Designing an antibody Fv against a lumazine-binding protein

The target is a lumazine-binding protein from Psychroflexus, or possibly one domain of it: MKKAISIAVLLFFSSWQIHAQTADEVVDSFFEALNSKDHQTLGALCLDDMQLHTLSLSDEIVLNSQSKQGFIEGVKSIPEETEIFEKIISKESIVTEHLAQYTLPYSFYVNDKRSHTGINVISLLKTKQGWKISYIADTRKKS

The starting Fv, with heavy (H:) and light (L:) chains each numbered sequentially, is: VH: QVQLVQSGAEVKKPGASVKVSCKASGYTATNEFMHWVRQAPGQGLEWMGYIVFGYGRKKYNEKFRGKATMTSDTSASTAYMELSSLRSDDTAVYYCARGPPDDDGLDYWGQGTTVTVSS VL: DIVMTQSPSTLSASVGDRVTITCKASQDIEDFLAWYQQKPGKAPKLLISDADNLQSGVPSRFSGSGSGTEFTLTISSLQPDDFATYFCQQYYTLRYTFGQGTKLEIK

Predicted complex (target, then binder):
């Protein structure tokens, strides 16, 4: 009985996410959650079968593929004392009634030190449960 | 169209505190950086720190940790900096400045707030 | 922190002169460098970003060059409006640092 009140407080934040978010708000929430290492919110914003591809542009071009689970586990493994920040430089999009695509140049920082830069492409679908991220591709060039 | 308007000049005694405001307009401040920069009389520019609107991420130059407290009100597009336990060497002009989305340095600055600490 | 060192600290020049101000970084900052102009009692004004990208509304007599650790600001033909203090600033990291400034004075 008394533990249900605590659960209701936590669901307060989840209810705004479920009922009212536009594609823009989902994308903004994704980077806010990433930057605070909020893996629960990250998971809620993405389809269960979301994939992520990263192309590293070093001396050798390297492709890495991740599932949603792999991405979430990666965020969970970041030490609490380590600060991350993905700064979105610009936002270009095509948004339709059920499909959205975003192109998002970025700079990534670890403990305020520039780690890499690149471009994100994020695709979203409007499901019965609202807008969800279906696919992420990014490029990454080390500083 | 982008504009940063700071609160007016302040004269304070040693040991007091002061809270400087910086109201942003002409753009969506959410997720944007606001920097604070100090300039003592006849001196150069000193970066004090930043705050990010929305989720309140902030970082201080260690010189000002414990002296300065940065906060924000995202719904009012207003950043604040409070200086505590004022000393005469806190006399300076305090600027807010926007970190641009294009990573182009500090493109818009407030007019500055002069804080004078005298006994 | 990345130390930014400007030279000279003070420069005396006449209208029409070509002026060069140097900024040196204590480590490689790529091209993440800005130049600011500040007149007495005024906020700094961004002149140049990314080492050489002239901001809108800044006269074409201003130019910037350099990458890595050494950067220059050049004024090709000094005008009366150009007597001010100039600062470089790195934004390679989120912990910004400024050069100490160069005061450009009328001779």
């Amino acid at each position: 009985m008394k533990k249900a009140i605590s659960i209701a407080v936590l669901l307060f934040f989840s209810s705004w996410q479920i009922h009212a978010q536009t594609a823009d708000e989902v994308v903004d929430s994704f980077f806010e959650a990433l930057n605070s290492k909020d893996h629960q919110t990250l998971g809620a914003l993405c389809l269960d079968d979301m994939q992520l591809h990263t192309l590293s542009l070093s001396d050798e071009i390297v492709l890495n593929s991740q599932s949603k689970q792999g991405f979430i586990e990666g965020v969970k493994s970041i030490p609490e004392e380590t600060e991350i920040f993905e700064k979105i430089i610009s936002k270009e999009s095509i948004v339709t009634e059920h499909l959205a695509q975003y192109t998002l140049p970025y700079s990534f920082y670890v403990n305020d030190k520039r780690s890499h830069t690149g471009i994100n492409v994020i695709s979203l679908l409007k499901t019965k449960q609202g807008w969800k991220i279906s696919y992420i591709a990014d490029t990454r060039k080390k500083s | 169209q982008v504009q940063l308007v700071q609160s007016g000049a302040e004269v304070k005694k040693p040991g007091a505190s002061v809270k400087v405001s910086c109201k942003a307009s002409g753009y969506t401040a959410t997720n944007e950086f606001m920097h604070w920069v100090r300039q003592a009389p006849g001196q150069g520019l000193e970066w004090m720190g930043y705050i990010v609107f929305g989720y309140g991420r902030k970082k201080y130059n260690e010189k000002f940790r414990g002296k300065a407290t940065m906060t924000s009100d995202t719904s009012a597009s207003t950043a604040y900096m409070e200086l505590s336990s004022l000393r005469s060497d806190d006399t300076a002009v305090y600027y807010c400045a926007r970190g641009p989305p294009d990573d182009d340095g500090l493109d818009y600055w407030g007019q500055g707030t002069t804080v004078t600490v005298s006994s | 922190d990345i130390v930014m060192t400007q030279s000279p600290s003070t420069l005396s020049a006449s209208v029409g002169d070509r002026v060069t101000i140097t900024c040196k970084a204590s480590q490689d900052i790529e091209d993440f460098l800005a130049w600011y102009q500040q007149k007495p009692g005024k906020a700094p004004k961004l002149l140049i970003s990314d080492a050489d990208n002239l901001q809108s509304g800044v006269p074409s007599r201003f130019s910037g060059s350099g990458s890595g650790t050494e950067f220059t600001l050049t004024i090709s033909s000094l005008q009366p409006d150009d007597f001010a203090t100039y600062f470089c600033q790195q934004y390679y990291t989120l912990r910004y640092t400024f050069g100490q400034g160069t005061k450009l004075e009328i001779k």

Every structure and binding outcome described here is computed rather than measured.

Would H:N31D/H:Y55W make the binder better? Probably not; it looks far worse than the starting design, which remains the reference. In CDR-H2, H:Y55 rests against target E32 and F85, while H:N31 in CDR-H1 grazes target D28. The variant has no reliable pose, so one can only infer that tryptophan crowds the site or that aspartate is repelled by its acidic neighbor.

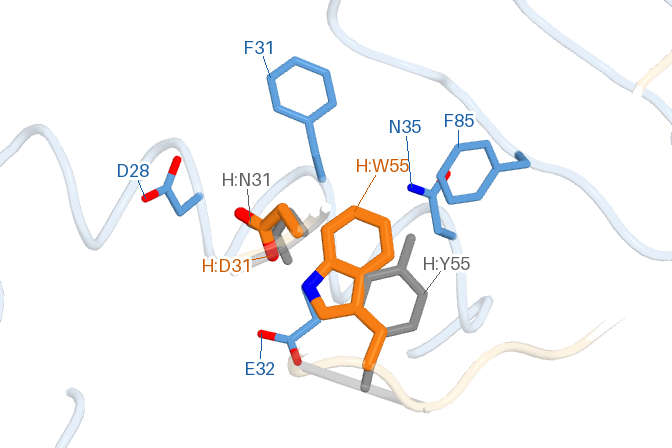
H:N31D/H:Y55W is laid onto the reference pose near target D28, E32 and F85, with old side chains gray, new ones orange and target residues blue. Dashes in these pictures mark polar contacts in a single prediction; a bond that most other predictions lack is treated as absent in the text.

Is the H:D103E/L:Y92F variant expected to keep, gain or lose binding? It is likely to keep it, and the reference stands. In CDR-H3, H:D103 forms salt bridges with target K87 and R114; the longer glutamate retains the latter and hydrogen-bonds to target S107. In CDR-L3, L:F92 loses the tyrosine's backbone hydrogen bond to target R114, while L:E30 picks up contact with target S143. These changes may roughly cancel.

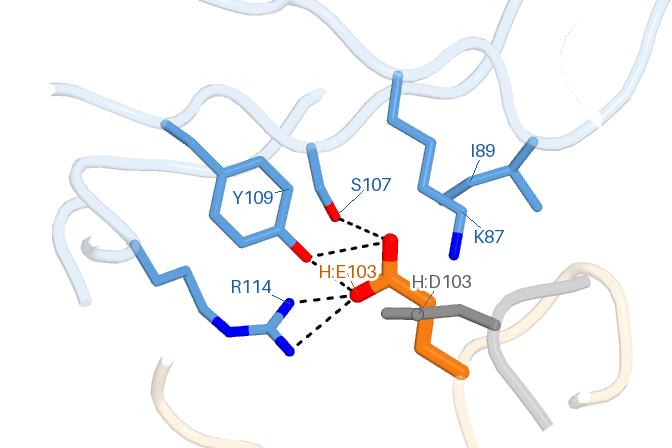
H:D103E is shown with target K87, S107 and R114.

In what direction, if any, would H:K59N/H:P101F move predicted binding? Sharply downward, so both substitutions are dropped. H:K59 in CDR-H2 pairs with target E83 and D112, and H:P101 in CDR-H3 lies against target I89. No dependable pose emerges. Asparagine cannot supply the lysine's charge, and replacing proline may loosen the loop; either could be responsible.

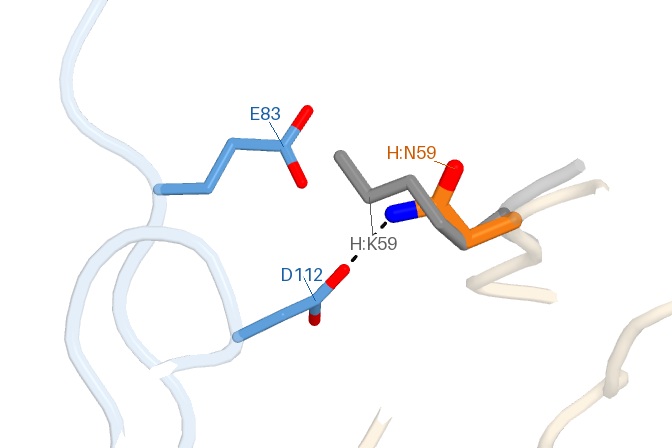
H:K59N is shown with target E83 and D112.

Is the L:F32Y/L:Y92L variant predicted to bind less well than the reference? No, it is expected to bind better, and becomes the reference. In CDR-L1, L:Y32 still leans on target R114 and also reaches S143. L:L92 shifts its packing from target R114 to K113 while hydrogen-bonding to the R114 backbone; leucine may suit the hydrocarbon stem of that lysine. Elsewhere, target K87 gains a salt bridge from H:E32 and a backbone hydrogen bond from H:P101. Neither substitution can be credited alone.

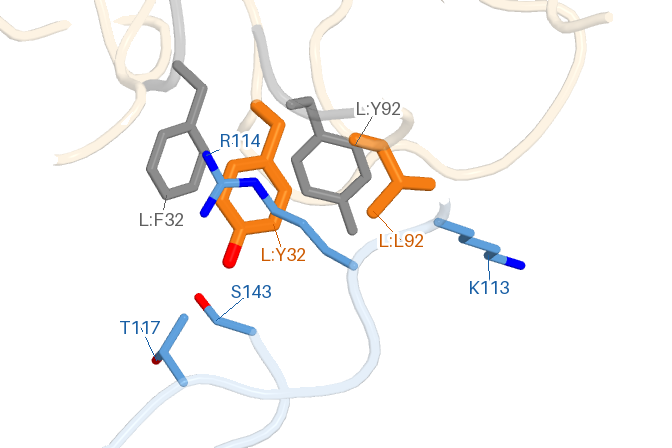
L:F32Y/L:Y92L is shown with target K113, R114 and S143.

Would H:D103T/L:E30S/L:Y32F improve the binder? Probably not; it looks worse and is set aside. In the reference, H:D103 pairs with target K87 and hydrogen-bonds to Y109 and R114, whereas threonine finds no lasting partner. L:S30 lets go of target S143, though L:F32 preserves the tyrosine's packing. The bonds from H:E32 and H:P101 to target K87 also vanish, suggesting that the aspartate helps organize this region.

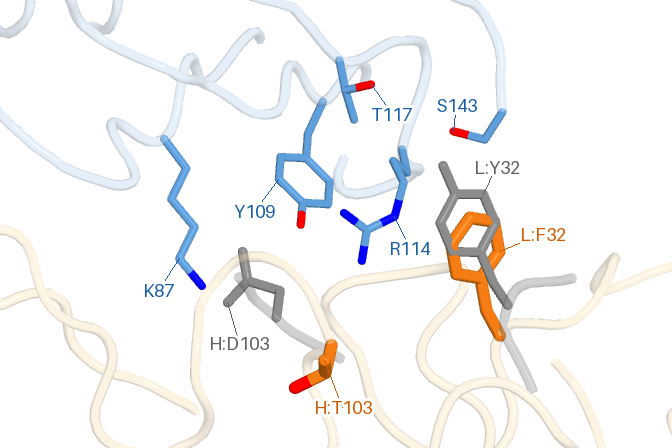
H:D103T/L:Y32F is shown with target K87, Y109, R114 and S143.

Should we expect H:R57K/H:D103E/L:Y32M to keep, gain or lose binding? It is likely to keep it, leaving the reference unchanged. In CDR-H2, H:K57 reproduces the arginine's salt bridges to target E83 and D112 and its contact with F85. H:E103 still pairs with target K87 but loses the hydrogen bonds, and L:M32 touches target S143 without R114. Conserving both charges may explain the tolerance.

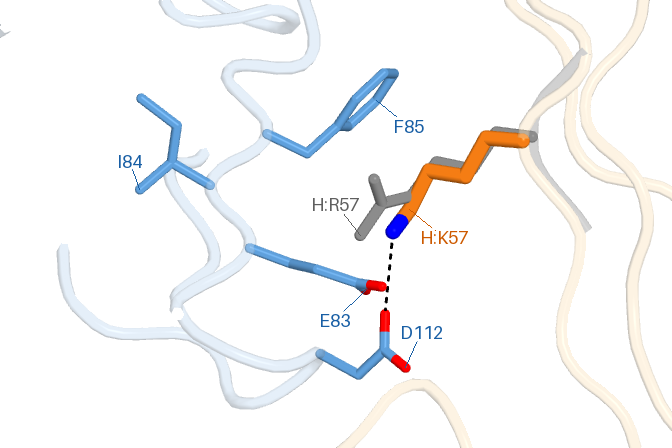
H:R57K is shown with target E83, F85 and D112.

Which way, if at all, would H:D103Y/L:L92D move modelled binding? Downward, so the reference holds. H:Y103 settles against target I89, abandoning the aspartate's bonds to K87, Y109 and R114. L:D92 gains a salt bridge with target K113 but gives up the leucine's packing there and its backbone bond to R114. The new ion pair apparently cannot repay those losses.

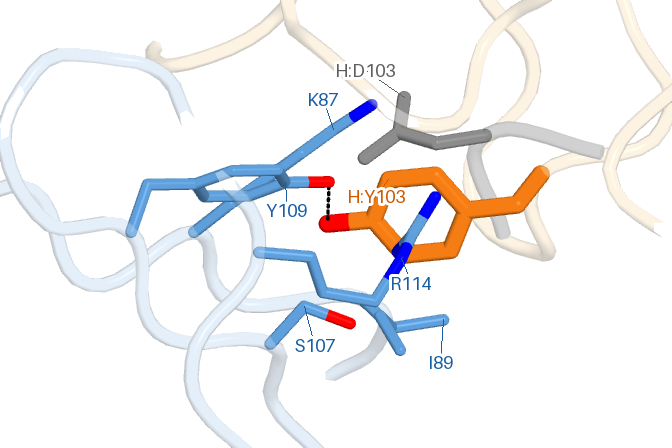
H:D103Y is shown with target K87, I89, Y109 and R114.

Does the H:D103S/L:T93E variant bind less well than the reference in the prediction? Yes, and it is discarded. H:S103 only brushes target I89, and target K87 again loses its bonds to the aspartate, H:E32 and H:P101. In CDR-L3, L:E93 sits against target K113 as threonine does, which makes the missing aspartate the likelier cause.

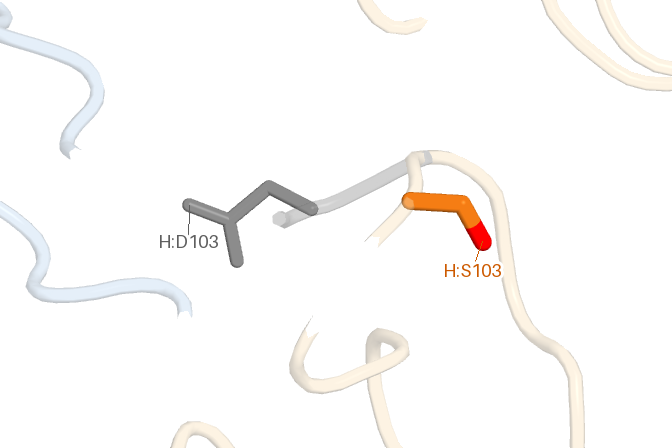
H:D103S is shown with the old binder laid onto the new pose and no target residue near enough to draw.

Would H:E32Y/H:K59E make a better binder? Probably not; it looks far worse and is not kept. In the reference, H:E32 in CDR-H1 pairs with target K87, and H:K59 pairs with target E83 while touching D112. The variant cannot be placed with confidence, but it removes one charge and reverses another, plausibly setting glutamate against an acidic patch.

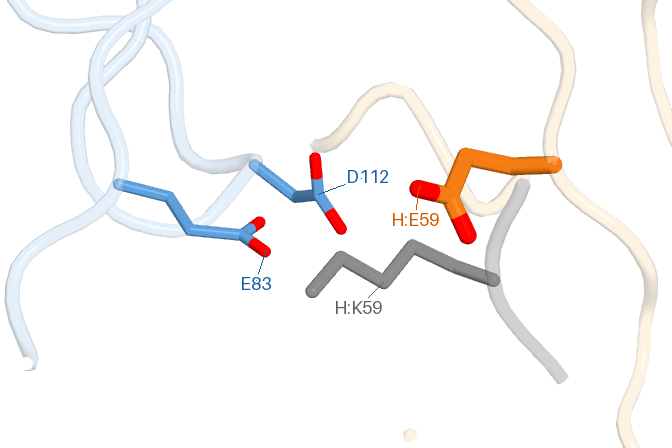
H:K59E is shown with target E83 and D112.

Is H:T30V/H:N31T expected to keep, gain or lose binding? It is likely to gain, and this variant becomes the reference. In CDR-H1, H:T30 has no stable contact and H:N31 only skims target K87. Now H:V30 lies along target I88, I89 and S90, and H:T31 against F85 and K87, with backbone hydrogen bonds to target I89 and I88 respectively. Together, these beta-branched residues may favor an extended shape that fits the target strand. The gain comes despite lost salt bridges from H:E32 to target K87 and from H:R57 to target D112.

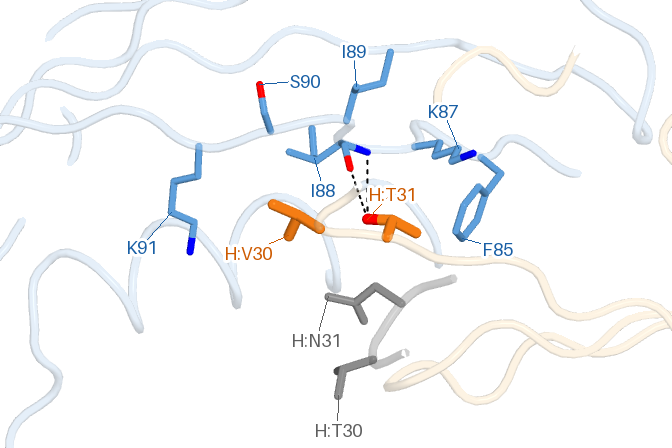
H:T30V/H:N31T is shown with target F85, K87, I88, I89 and S90.

In what direction, if any, would H:Y55L/L:Y32G/L:L94Y shift computed binding? Far downward, so none is retained. In the reference, H:Y55 covers target E32 and F85, L:Y32 meets target R114, and L:L94 in CDR-L3 fits against target Y109 and D112. With no trustworthy pose, the cause is uncertain: two aromatic surfaces disappear, and a bulky ring enters where leucine already fits.

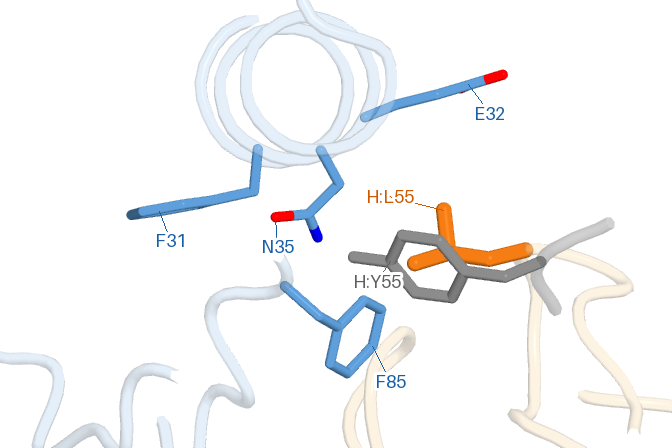
H:Y55L is shown with target E32, N35 and F85.

Is the L:T93S/L:R95I variant expected to bind less well than the reference? Yes, so CDR-L3 stays as it is. L:S93 trades packing against target K113 for a hydrogen bond to the D112 backbone. L:I95 still touches target D112 but lacks arginine's complementary charge, which may matter. Farther away, H:R57 regains its salt bridge to target D112 but loses a hydrogen bond to N35, and H:D102 loses one to target R114.

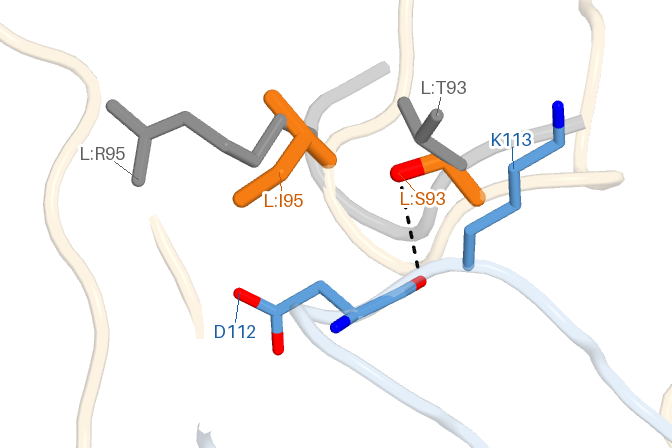
L:T93S/L:R95I is shown with target D112 and K113.

Would H:R57E/H:D103Y make the binder better? Probably not; it looks far worse and is dropped. H:R57 pairs with target E83, rests on F85 and hydrogen-bonds to the N35 and I84 backbones, while H:D103 holds target K87. No convincing pose results. Glutamate probably repels the acidic patch, while tyrosine removes a charge suited to the basic one.

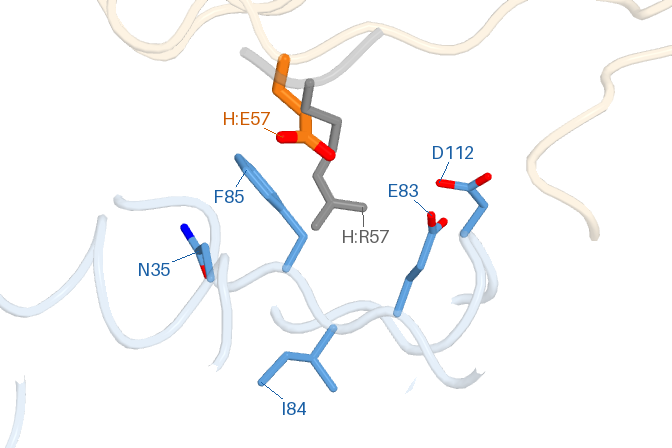
H:R57E is laid onto the reference pose near target N35, E83, I84 and F85.

Would you expect H:F33L/H:P101L/H:D103T to keep, gain or lose binding? It is likely to lose binding, and the reference stands. In CDR-H1, H:L33 preserves the phenylalanine's contact with target F85 and adds K87. However, H:L101 loses proline's backbone bond to target K87, H:T103 keeps none of the aspartate's contacts, and H:T31 loses its backbone pairing with target I88. The damage plausibly starts in CDR-H3.

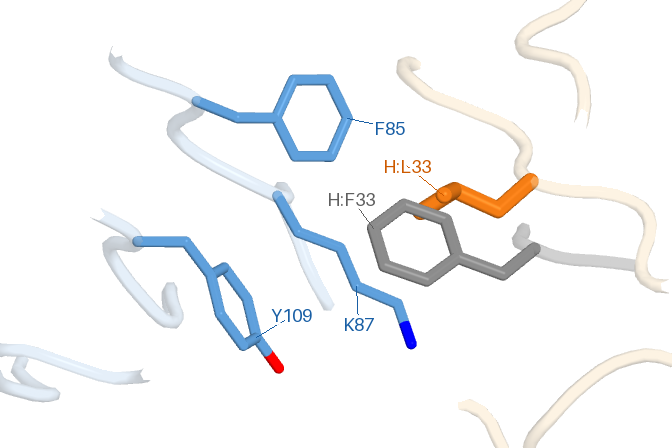
H:F33L is shown with target F85, K87 and Y109.

Which way, if at all, would H:A29L/H:G54H/H:D102R move predicted binding? Upward, making this variant the reference. In CDR-H3, H:R102 keeps the backbone bond to target R114 and adds packing against I89, perhaps through its long stem. H:L29 in CDR-H1 only grazes the target, as alanine does, and H:H54 in CDR-H2 makes no persistent contact where glycine brushes target E32. H:Y55 gains a hydrogen bond to the target E32 backbone, while H:V30 moves from target I88 and S90 to D28 and H:T31 loses its backbone pairing with target I88. These mixed changes do not fully explain the gain.

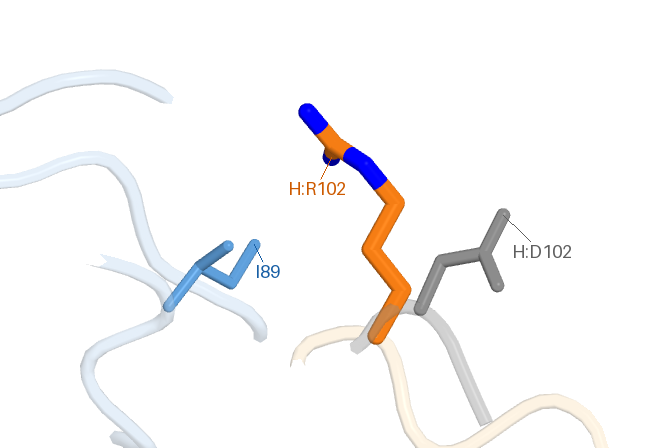
H:D102R is shown with target I89.

The best design overall carries H:A29L/H:T30V/H:N31T/H:G54H/H:D102R and L:F32Y/L:Y92L, and is predicted to bind far better than the start: VH: QVQLVQSGAEVKKPGASVKVSCKASGYTLVTEFMHWVRQAPGQGLEWMGYIVFHYGRKKYNEKFRGKATMTSDTSASTAYMELSSLRSDDTAVYYCARGPPRDDGLDYWGQGTTVTVSS VL: DIVMTQSPSTLSASVGDRVTITCKASQDIEDYLAWYQQKPGKAPKLLISDADNLQSGVPSRFSGSGSGTEFTLTISSLQPDDFATYFCQQYLTLRYTFGQGTKLEIK

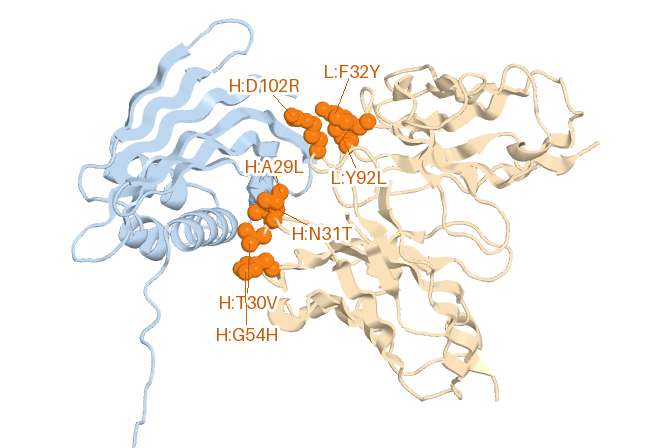
The final complex is shown with the target pale blue, the binder pale orange and the side chains that differ from the start as orange spheres.

What, then, does this target want from a binder? The predictions favor matching two oppositely charged patches. Target E83 and D112 suit positive side chains nearby: H:K59, L:R95 and H:R57, where lysine also appears acceptable. Target K87 and R114 suit an acid at H:103, either aspartate or glutamate, joined in the final design by H:D104.

They also favor close packing around target F85, supplied by H:Y55 and H:F33, and the beta-branched pair H:V30 and H:T31 in CDR-H1. On the light chain, L:L92 and L:L94 combine hydrophobic contact with backbone bonds along target D112 to R114, with aromatic L:Y32 beside them.

The predictions discourage neutral residues at H:103, acids at H:57 or H:59, removing the charge of H:K59, and replacing H:Y55 or H:P101. Because every variant combines substitutions, each of these single-position preferences remains an inference.